A histidine sits on a helix of our target, deoxyribose-phosphate aldolase, at the edge of a largely hydrophobic patch. Its ring offers a binder both a flat face to lean on and nitrogens for hydrogen bonding. Our binder is a nanobody, numbered sequentially along its chain. Every structure and outcome here comes from computer prediction of the interface, with nothing measured.

Here is the target: MPYTPEAPLGSYIDHTNLRPNATAGDIEKLCTEAIEHQLFAVCLNGCWVQHAWNHLADTDISIATVVGFPLGASDSDSKRYETEVAVDNGANEIDMVMNLGGFIEGDHRYIVREIRDIIEGARRWAGESIIETGYFSDEQIVTA

And here is the starting nanobody: EVQLVESGGGLVQAGGSLRLSCVASGITRRGLLMAWYRQPPGNERDWVATILNGLTSAADSVKGRFTVSRDNAKNTLYLQMNSLEPEDTATYYCWDLYYDIWGQGTLVTVSS

In silico complex, binder last:
């Protein structure tokens, strides 16, 4: 079951490795465990999407990755390109971190445009893609 | 088929309150971002308030008076409108960003 829309991005904790120091071996272990336990998905940083795809392509296990993680403060065009690359490399699911400052300021048009661009980027090559968006609190960023 | 249906509009005196509802049906994925807009008579549709994963934001003109919320179990978006002013008179629309669909609207009339 996917997590609820209002859950933080970290709700995939048991099947997630978003550590900045993760190695190929860590990702291989994550994928092997997902196969062994017949998990629904793994979640990892974008640089590991193709590596995970090589392990999981013959399975029903989804590959989720993050965009703009963890701060959400990167340029919206960079998030769009990050999404396109991830989908090209085999991601089934994009977990985008929104621009929290823009949202707090009520810059509705900017937030909508950013999310729409990512939805379009994900759909362009993969057909139907699952898009989730959220934010991490300061506490979640430290412990993720 | 994905549909949004607004309700709760009506005639209310200035200073009063209303709660609008927007029920989403036919969805296979819950909305990432949902929003309320309003269209005053003879004017363009204006943004009112947005909810995204529990966070909310509102236009300056309604801050402190209007609150958006969502009940995911009922697939329903709410707009609580307090301290209503005649300038709030408009047709109110619910919008879902992911499906890019609008409801048919519900009319709110605020009398002096």
């Amino acid at each position: 079951m996917p997590y609820t829309p209002e859950a933080p991005l970290g709700s995939y904790i048991d099947h997630t490795n978003l550590r900045p120091n993760a190695t190929a071996g860590d990702i291989e272990k994550l994928c092997t465990e997902a196969i062994e336990h017949q998990l629904f998905a793994v979640c990892l940083n974008g640089c590991w999407v193709q590596h995970a795809w090589n392990h999981l392509a013959d399975t029903d296990i989804s590959i989720a990755t993050v965009v703009g993680f963890p701060l959400g403060a990167s340029d919206s065009d960079s998030k769009r390109y990050e999404t396109e690359v991830a989908v090209d490399n085999g991601a089934n699911e994009i977990d985008m971190v929104m621009n929290l400052g823009g949202f707090i300021e009520g810059d509705h048009r900017y937030i909508v445009r950013e999310i729409r661009d990512i939805i379009e980027g994900a759909r362009r090559w993969a057909g139907e893609s699952i898009i989730e968006t959220g934010y991490f609190s300061d506490e979640q960023i430290v412990t993720a | 088929e994905v549909q949004l249906v607004e309700s709760g509009g009506g005639l209310v005196q200035a200073g009063g309150s209303l709660r609008l509802s927007c029920v989403a049906s036919g969805i296979t994925r819950r909305g990432l971002l949902m929003a309320w807009y309003r269209q005053p008579p003879g004017n363009e549709r204006d943004w009112v308030a947005t909810i995204l994963n529990g966070l909310t934001s509102a236009a300056d003109s309604v801050k402190g008076r209007f609150t958006v919320s969502r009940d995911n179990a009922k697939n329903t978006l709410y707009l609580q409108m307090n301290s209503l002013e005649p300038e709030d008179t408009a047709t109110y629309y619910c919008w879902d960003l992911y499906y890019d669909i609008w409801g048919q609207g519900t009319l709110v009339t605020v009398s002096s």

That histidine, H108, meets the binder's framework residues Y37 and W47, along with T50 of CDR2. The rest of CDR2 covers the target's M98 and F103, CDR1 lies along the strand from I131 to T133, and CDR3 follows the helix from V112 to R123. We compare each mutant with the baseline, meaning the best design so far.

We begin with T50I+S57G+L97A+Y98N, and the modelled interface deteriorates sharply. In the baseline, binder L97 and Y98 cover the target helix, while T50 and S57 make hydrogen bonds. Smaller CDR3 side chains probably leave that helix bare, but the mutant has no reliable pose to inspect.

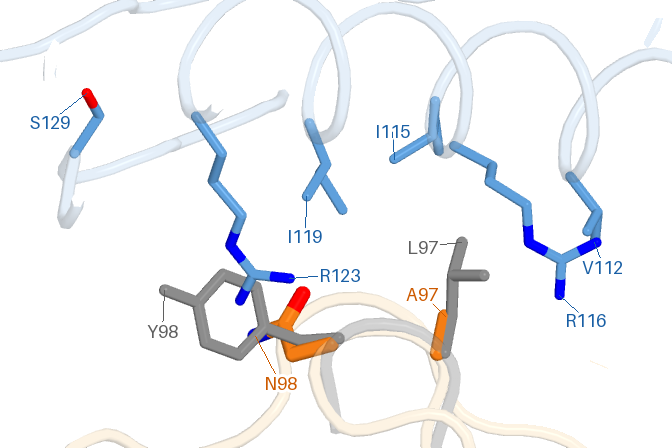
Y98N+L97A overlaid on the earlier pose near target V112, I115 and R123, with old side chains gray, new ones orange and target residues blue. Throughout, dashed lines are the polar contacts of just the one model drawn; the text goes by what most predictions agree on, which may be fewer bonds.

With L33E+A35R+T50S+L55Y, the modelled interface deteriorates badly. Binder L33 normally rests on target V112, and A35 grazes H108. Burying charges there could be costly, though the placement is too uncertain to tell.

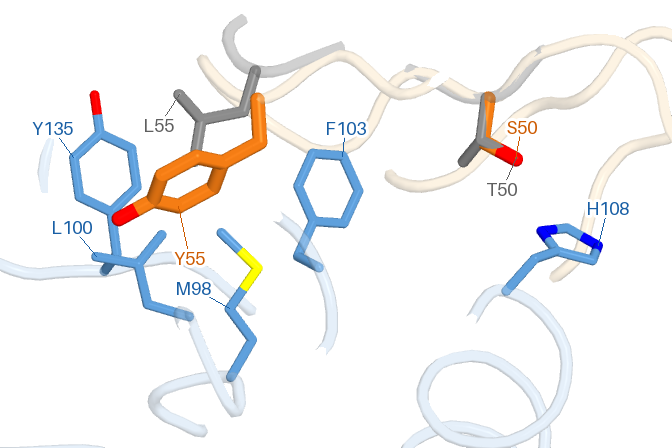
L55Y+T50S overlaid on the earlier pose, near target F103, H108 and Y135.

R29W+R30M+S57Q+W95N brings a large deterioration and no dependable pose. The changes replace binder R29 and S57, which hydrogen-bond to the target backbone, and W95, whose ring covers target V112. Any of these losses could matter.

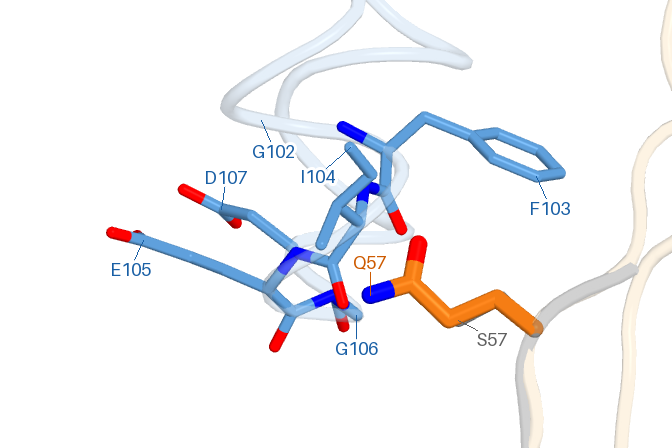
S57Q overlaid on the earlier pose, beside target G102 through D107.

Next is L32Y+L55Y+S57P+L97M, and the modelled interface deteriorates steeply. The binder's leucines had fitted against target residues including I115 and F103. Tyrosines may crowd that surface and proline may strain CDR2, but the model settles on no clear arrangement.

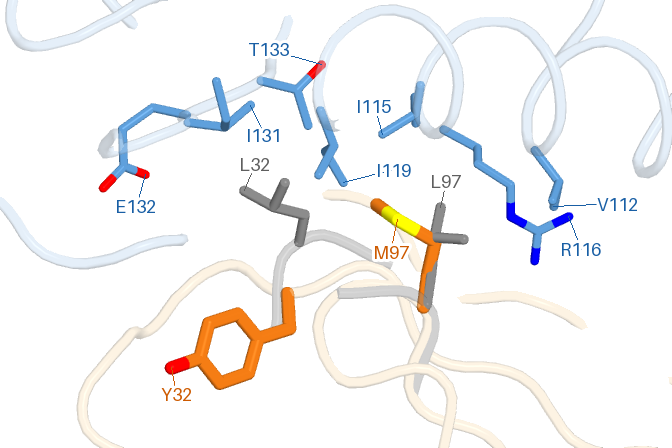
L32Y+L97M overlaid on the earlier pose, near target I115, R116 and I131.

Under G54R+S57D, the modelled interface deteriorates greatly, leaving the pose uncertain. Binder G54 has no lasting contact, whereas S57 hydrogen-bonds to the backbone of target F103. Aspartate cannot donate a hydrogen bond as serine can, a plausible cause, although the arginine may contribute.

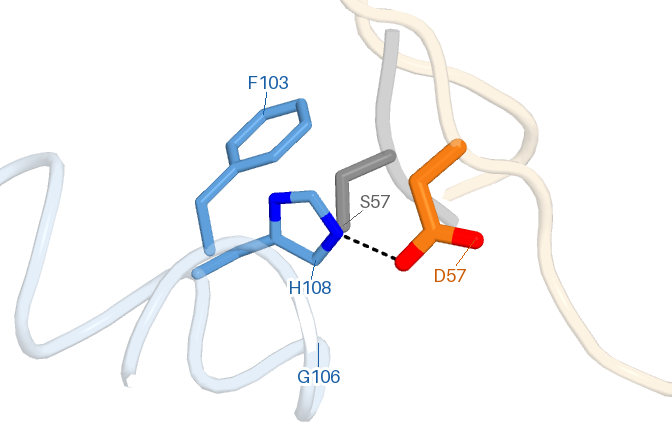
S57D with target F103, G106 and H108.

R29G+L97K makes the modelled interface deteriorate severely, again without a trustworthy pose. Glycine removes the side chain lying along target I130 and I131. Lysine would put a positive charge beside the target's V112, I115 and R116, seemingly a poor match for both the hydrocarbon and the arginine.

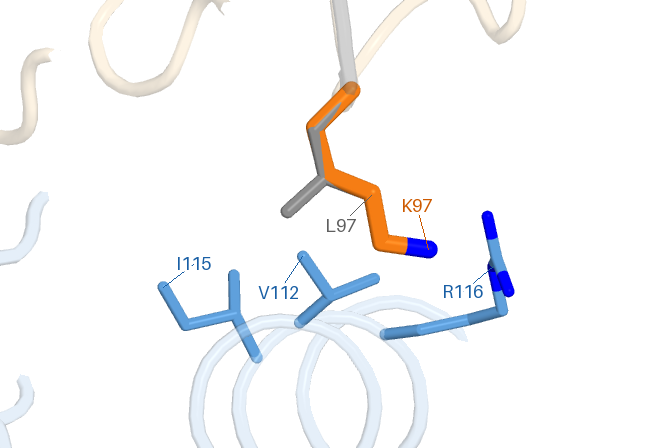
L97K overlaid on the earlier pose, facing target V112, I115 and R116.

Now take R30K+L52I+L55R+S57N: the modelled interface deteriorates. Binder N57 keeps the backbone hydrogen bond, but I52 loses target T133, and R55 trades target M98 for L100. Farther away, binder L33, Y37 and W47 each lose some packing, which suggests that the disturbance spreads beyond CDR2.

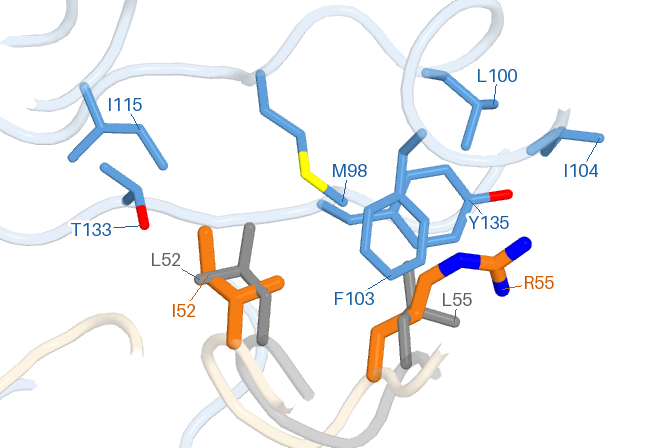
L55R+L52I among target M98, L100, F103 and T133.

For R29L+T50Q, the modelled interface also deteriorates. Binder L29 lets go of the target strand, while the longer Q50 keeps a hydrogen bond to target H108 and reaches the backbone of F103. The nanobody shifts, and its L32 and L33 give up contacts. A new hydrogen bond need not pay for packing lost elsewhere.

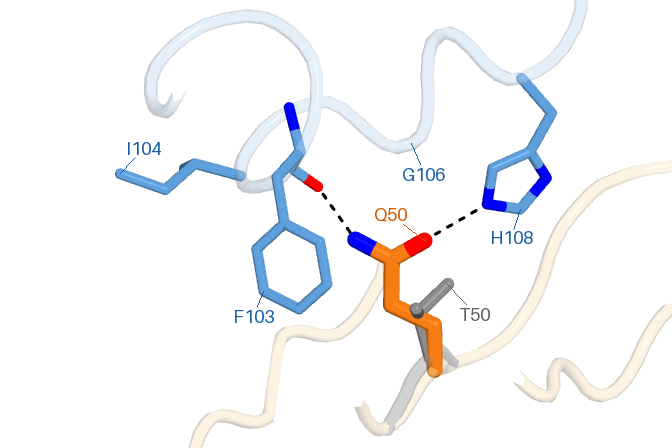
T50Q near target F103 and H108, with the old binder overlaid on the new pose.

L33D+L52M+L55G+S57T leads to a deterioration. Binder D33 leaves target V112, G55 has no side chain to cover target F103, and T57 lacks the serine's hydrogen bond. The pose moves and CDR3 gains contacts with target R116, apparently too little compensation.

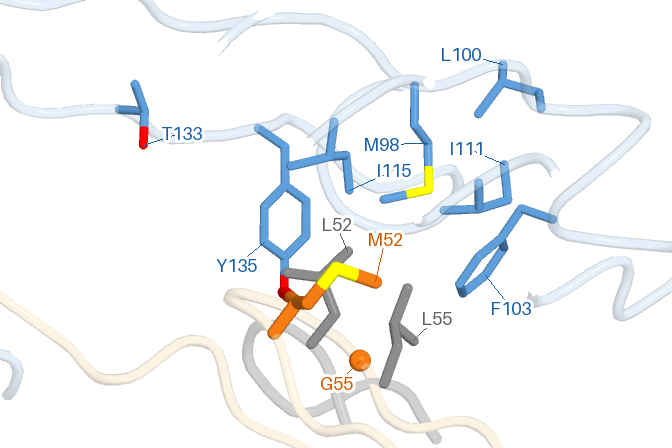
L52M+L55G with target M98, F103, I115 and Y135.

With G54E+T56S, the modelled interface holds about level. Binder position 54 stays clear of the target and position 56 only brushes target F103, so both seem peripheral. Binder S57 loses its hydrogen bond with little apparent cost. The starting design remains our baseline.

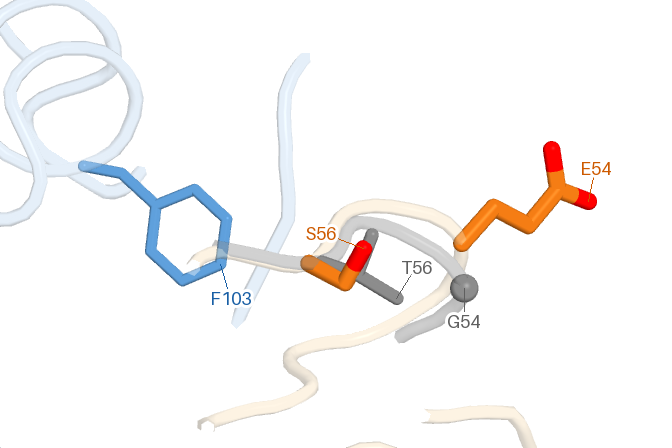
G54E+T56S beside target F103.

Next is L32V+L52D, and the modelled interface improves. The smaller V32 in CDR1 retains target I131 and T133, while D52 in CDR2 gives up target F103 and hydrogen-bonds to T133. Meanwhile binder L33 reaches target I115, and binder T50 reaches F103. Trimming the leucines may let their neighbours settle closer, though we cannot separate the changes. Both enter the baseline.

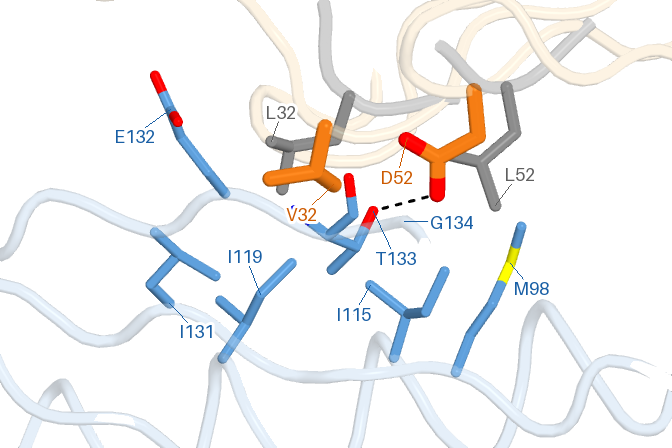
L32V+L52D with target M98, I131 and T133.

With R29I+G31S+D52V+D100E, the modelled interface improves again. The pose shifts, and the backbone of binder S31 hydrogen-bonds to that of target G134. Binder V52 exchanges the bond to T133 for hydrophobic contact with target F103, keeping M98. In CDR3, E100 forms a salt bridge with target R116, which the shorter aspartate hardly reached. Binder I29 is only marginally involved. No single change can claim the gain, and all four are carried forward.

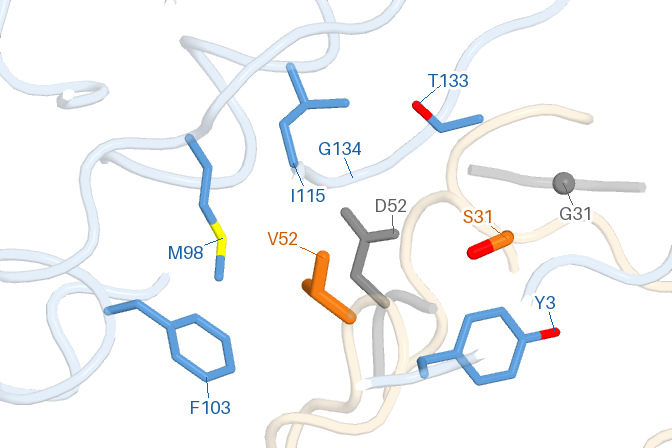
D52V+G31S with target M98, F103, T133 and G134.

From this baseline, S31I+N53Y+W95Q+L97Q makes the modelled interface deteriorate sharply. Binder N53 had been nestled against target Y3 and Y135, bonding to the latter's backbone, while binder W95 and L97 covered target V112. Polar glutamines probably suit that helix poorly, but no convincing pose emerges.

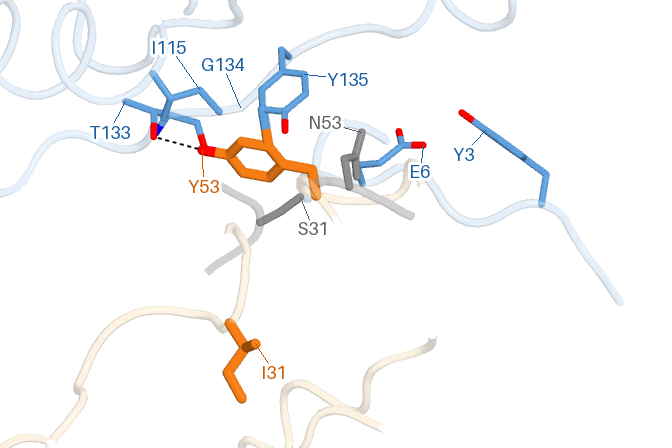
N53Y+S31I with target Y3, G134 and Y135.

G54L+T56Y leaves the modelled interface essentially unchanged. Binder L54 finds no stable partner, and Y56 merely skims target F103, as threonine did. Extra bulk here seems to buy nothing, so we keep the baseline.

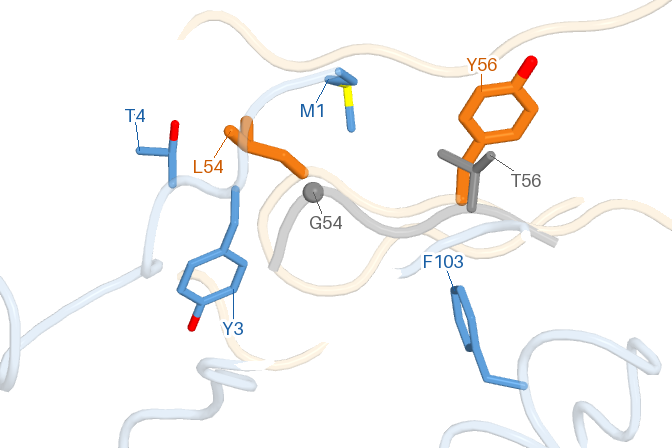
G54L+T56Y near target Y3 and F103.

Now R30W+T50K+N53Y+L55Y: the modelled interface deteriorates heavily, with no credible placement. The binder's compact T50 and N53 had hydrogen-bonded to target H108 and Y135. A long lysine and added aromatic rings may simply not fit.

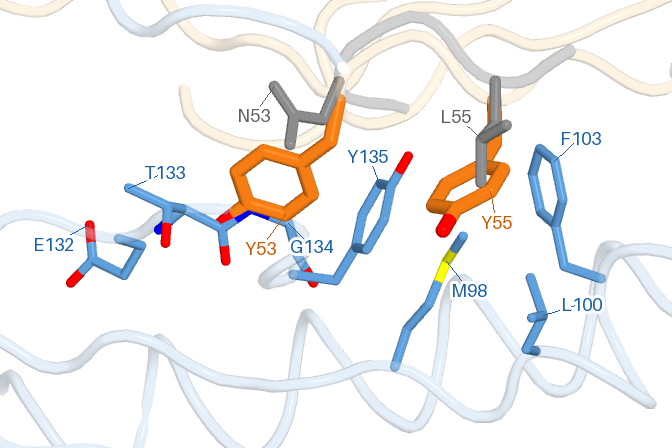
N53Y+L55Y overlaid on the earlier pose, near target M98, F103 and Y135.

After L55R+E100N, the modelled interface deteriorates. Binder R55 touches more of the target, adding M98 and L100, but neutral N100 loses the salt bridge to target R116 and the pose moves. The lost charge pair is a tempting explanation, yet L55R also appeared in an earlier mutant that deteriorated.

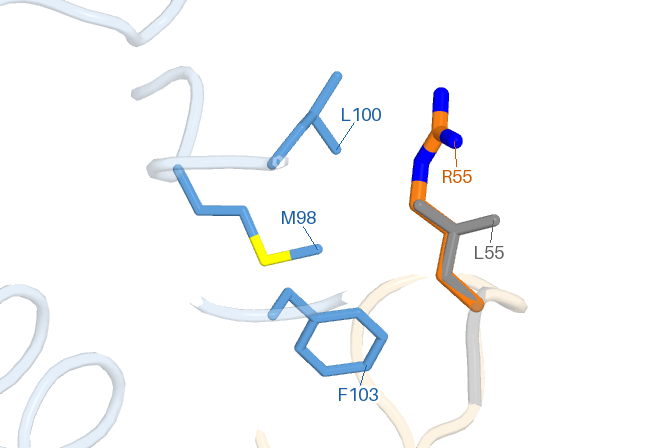
L55R near target M98, L100 and F103, with the old binder overlaid on the new pose.

L33S+T50I+V52Y+E100D produces a large deterioration. Binder Y52 reaches target M96, and D100 still pairs with target R116, but binder S33 loses V112. In the shifted pose, binder I50, Y37 and W47 all lack their former hydrogen bonds to target H108. Giving up that histidine probably outweighs the new contacts.

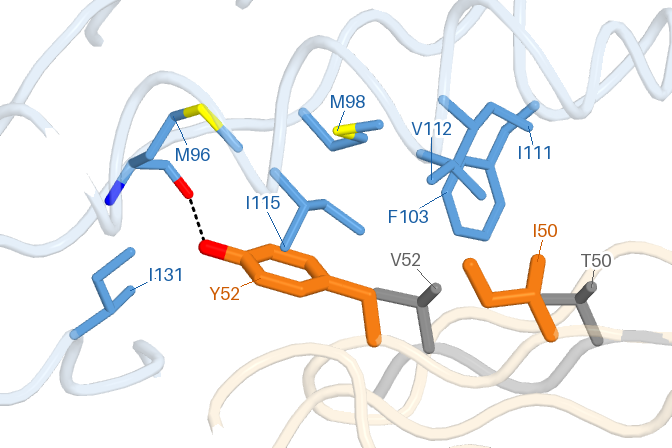
V52Y+T50I with target M96, M98, F103 and I111.

With S31L+L55E+S57K+L97E, the modelled interface deteriorates drastically, and the pose is unresolved. Glutamates replace the leucines that covered target F103, V112 and I115. Stripping water from those charges is likely expensive, even with target R116 nearby.

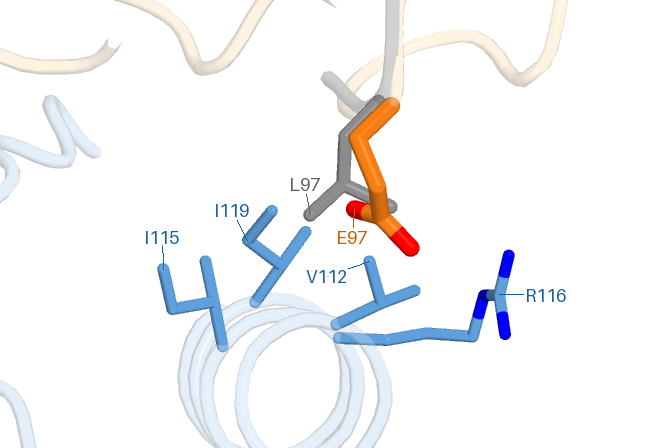
L97E overlaid on the earlier pose, facing target V112, I115 and R116.

The best design therefore carries R29I+G31S+L32V+L52V+D100E relative to the start, and its modelled interface is greatly improved and confidently predicted.

Here is its sequence: EVQLVESGGGLVQAGGSLRLSCVASGITIRSVLMAWYRQPPGNERDWVATIVNGLTSAADSVKGRFTVSRDNAKNTLYLQMNSLEPEDTATYYCWDLYYEIWGQGTLVTVSS

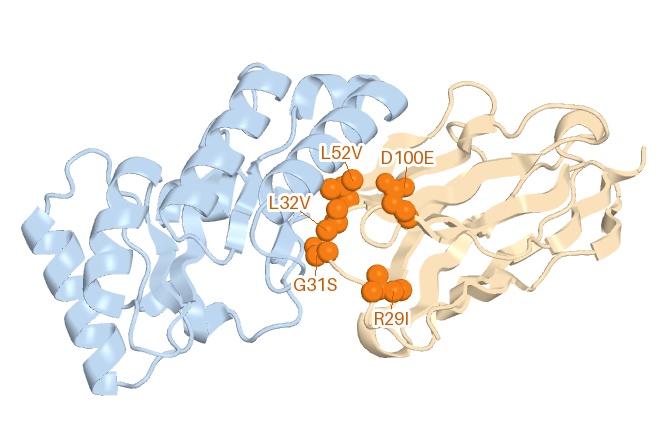
The whole final complex, with the target pale blue, the binder pale orange and side chains that differ from the start as orange spheres.

So what does this target want? Remembering that the changes always came in groups, the predictions favor keeping binder Y37, W47 and a small, polar T50 around target H108. They favor hydrophobic L33, W95 and L97 against the target's V112 and I115, with binder Y98 farther along the helix and glutamate at binder position 100 facing target R116.

They also favor compact side chains at binder positions 31, 32 and 52, N53 against target Y135, and binder L55 and S57 at target F103. Binder positions 54 and 56 appear tolerant. What they argue against is charge at binder positions 33, 55 and 97, large rings at 52, 53 and 55, and new contacts that come at the expense of the histidine.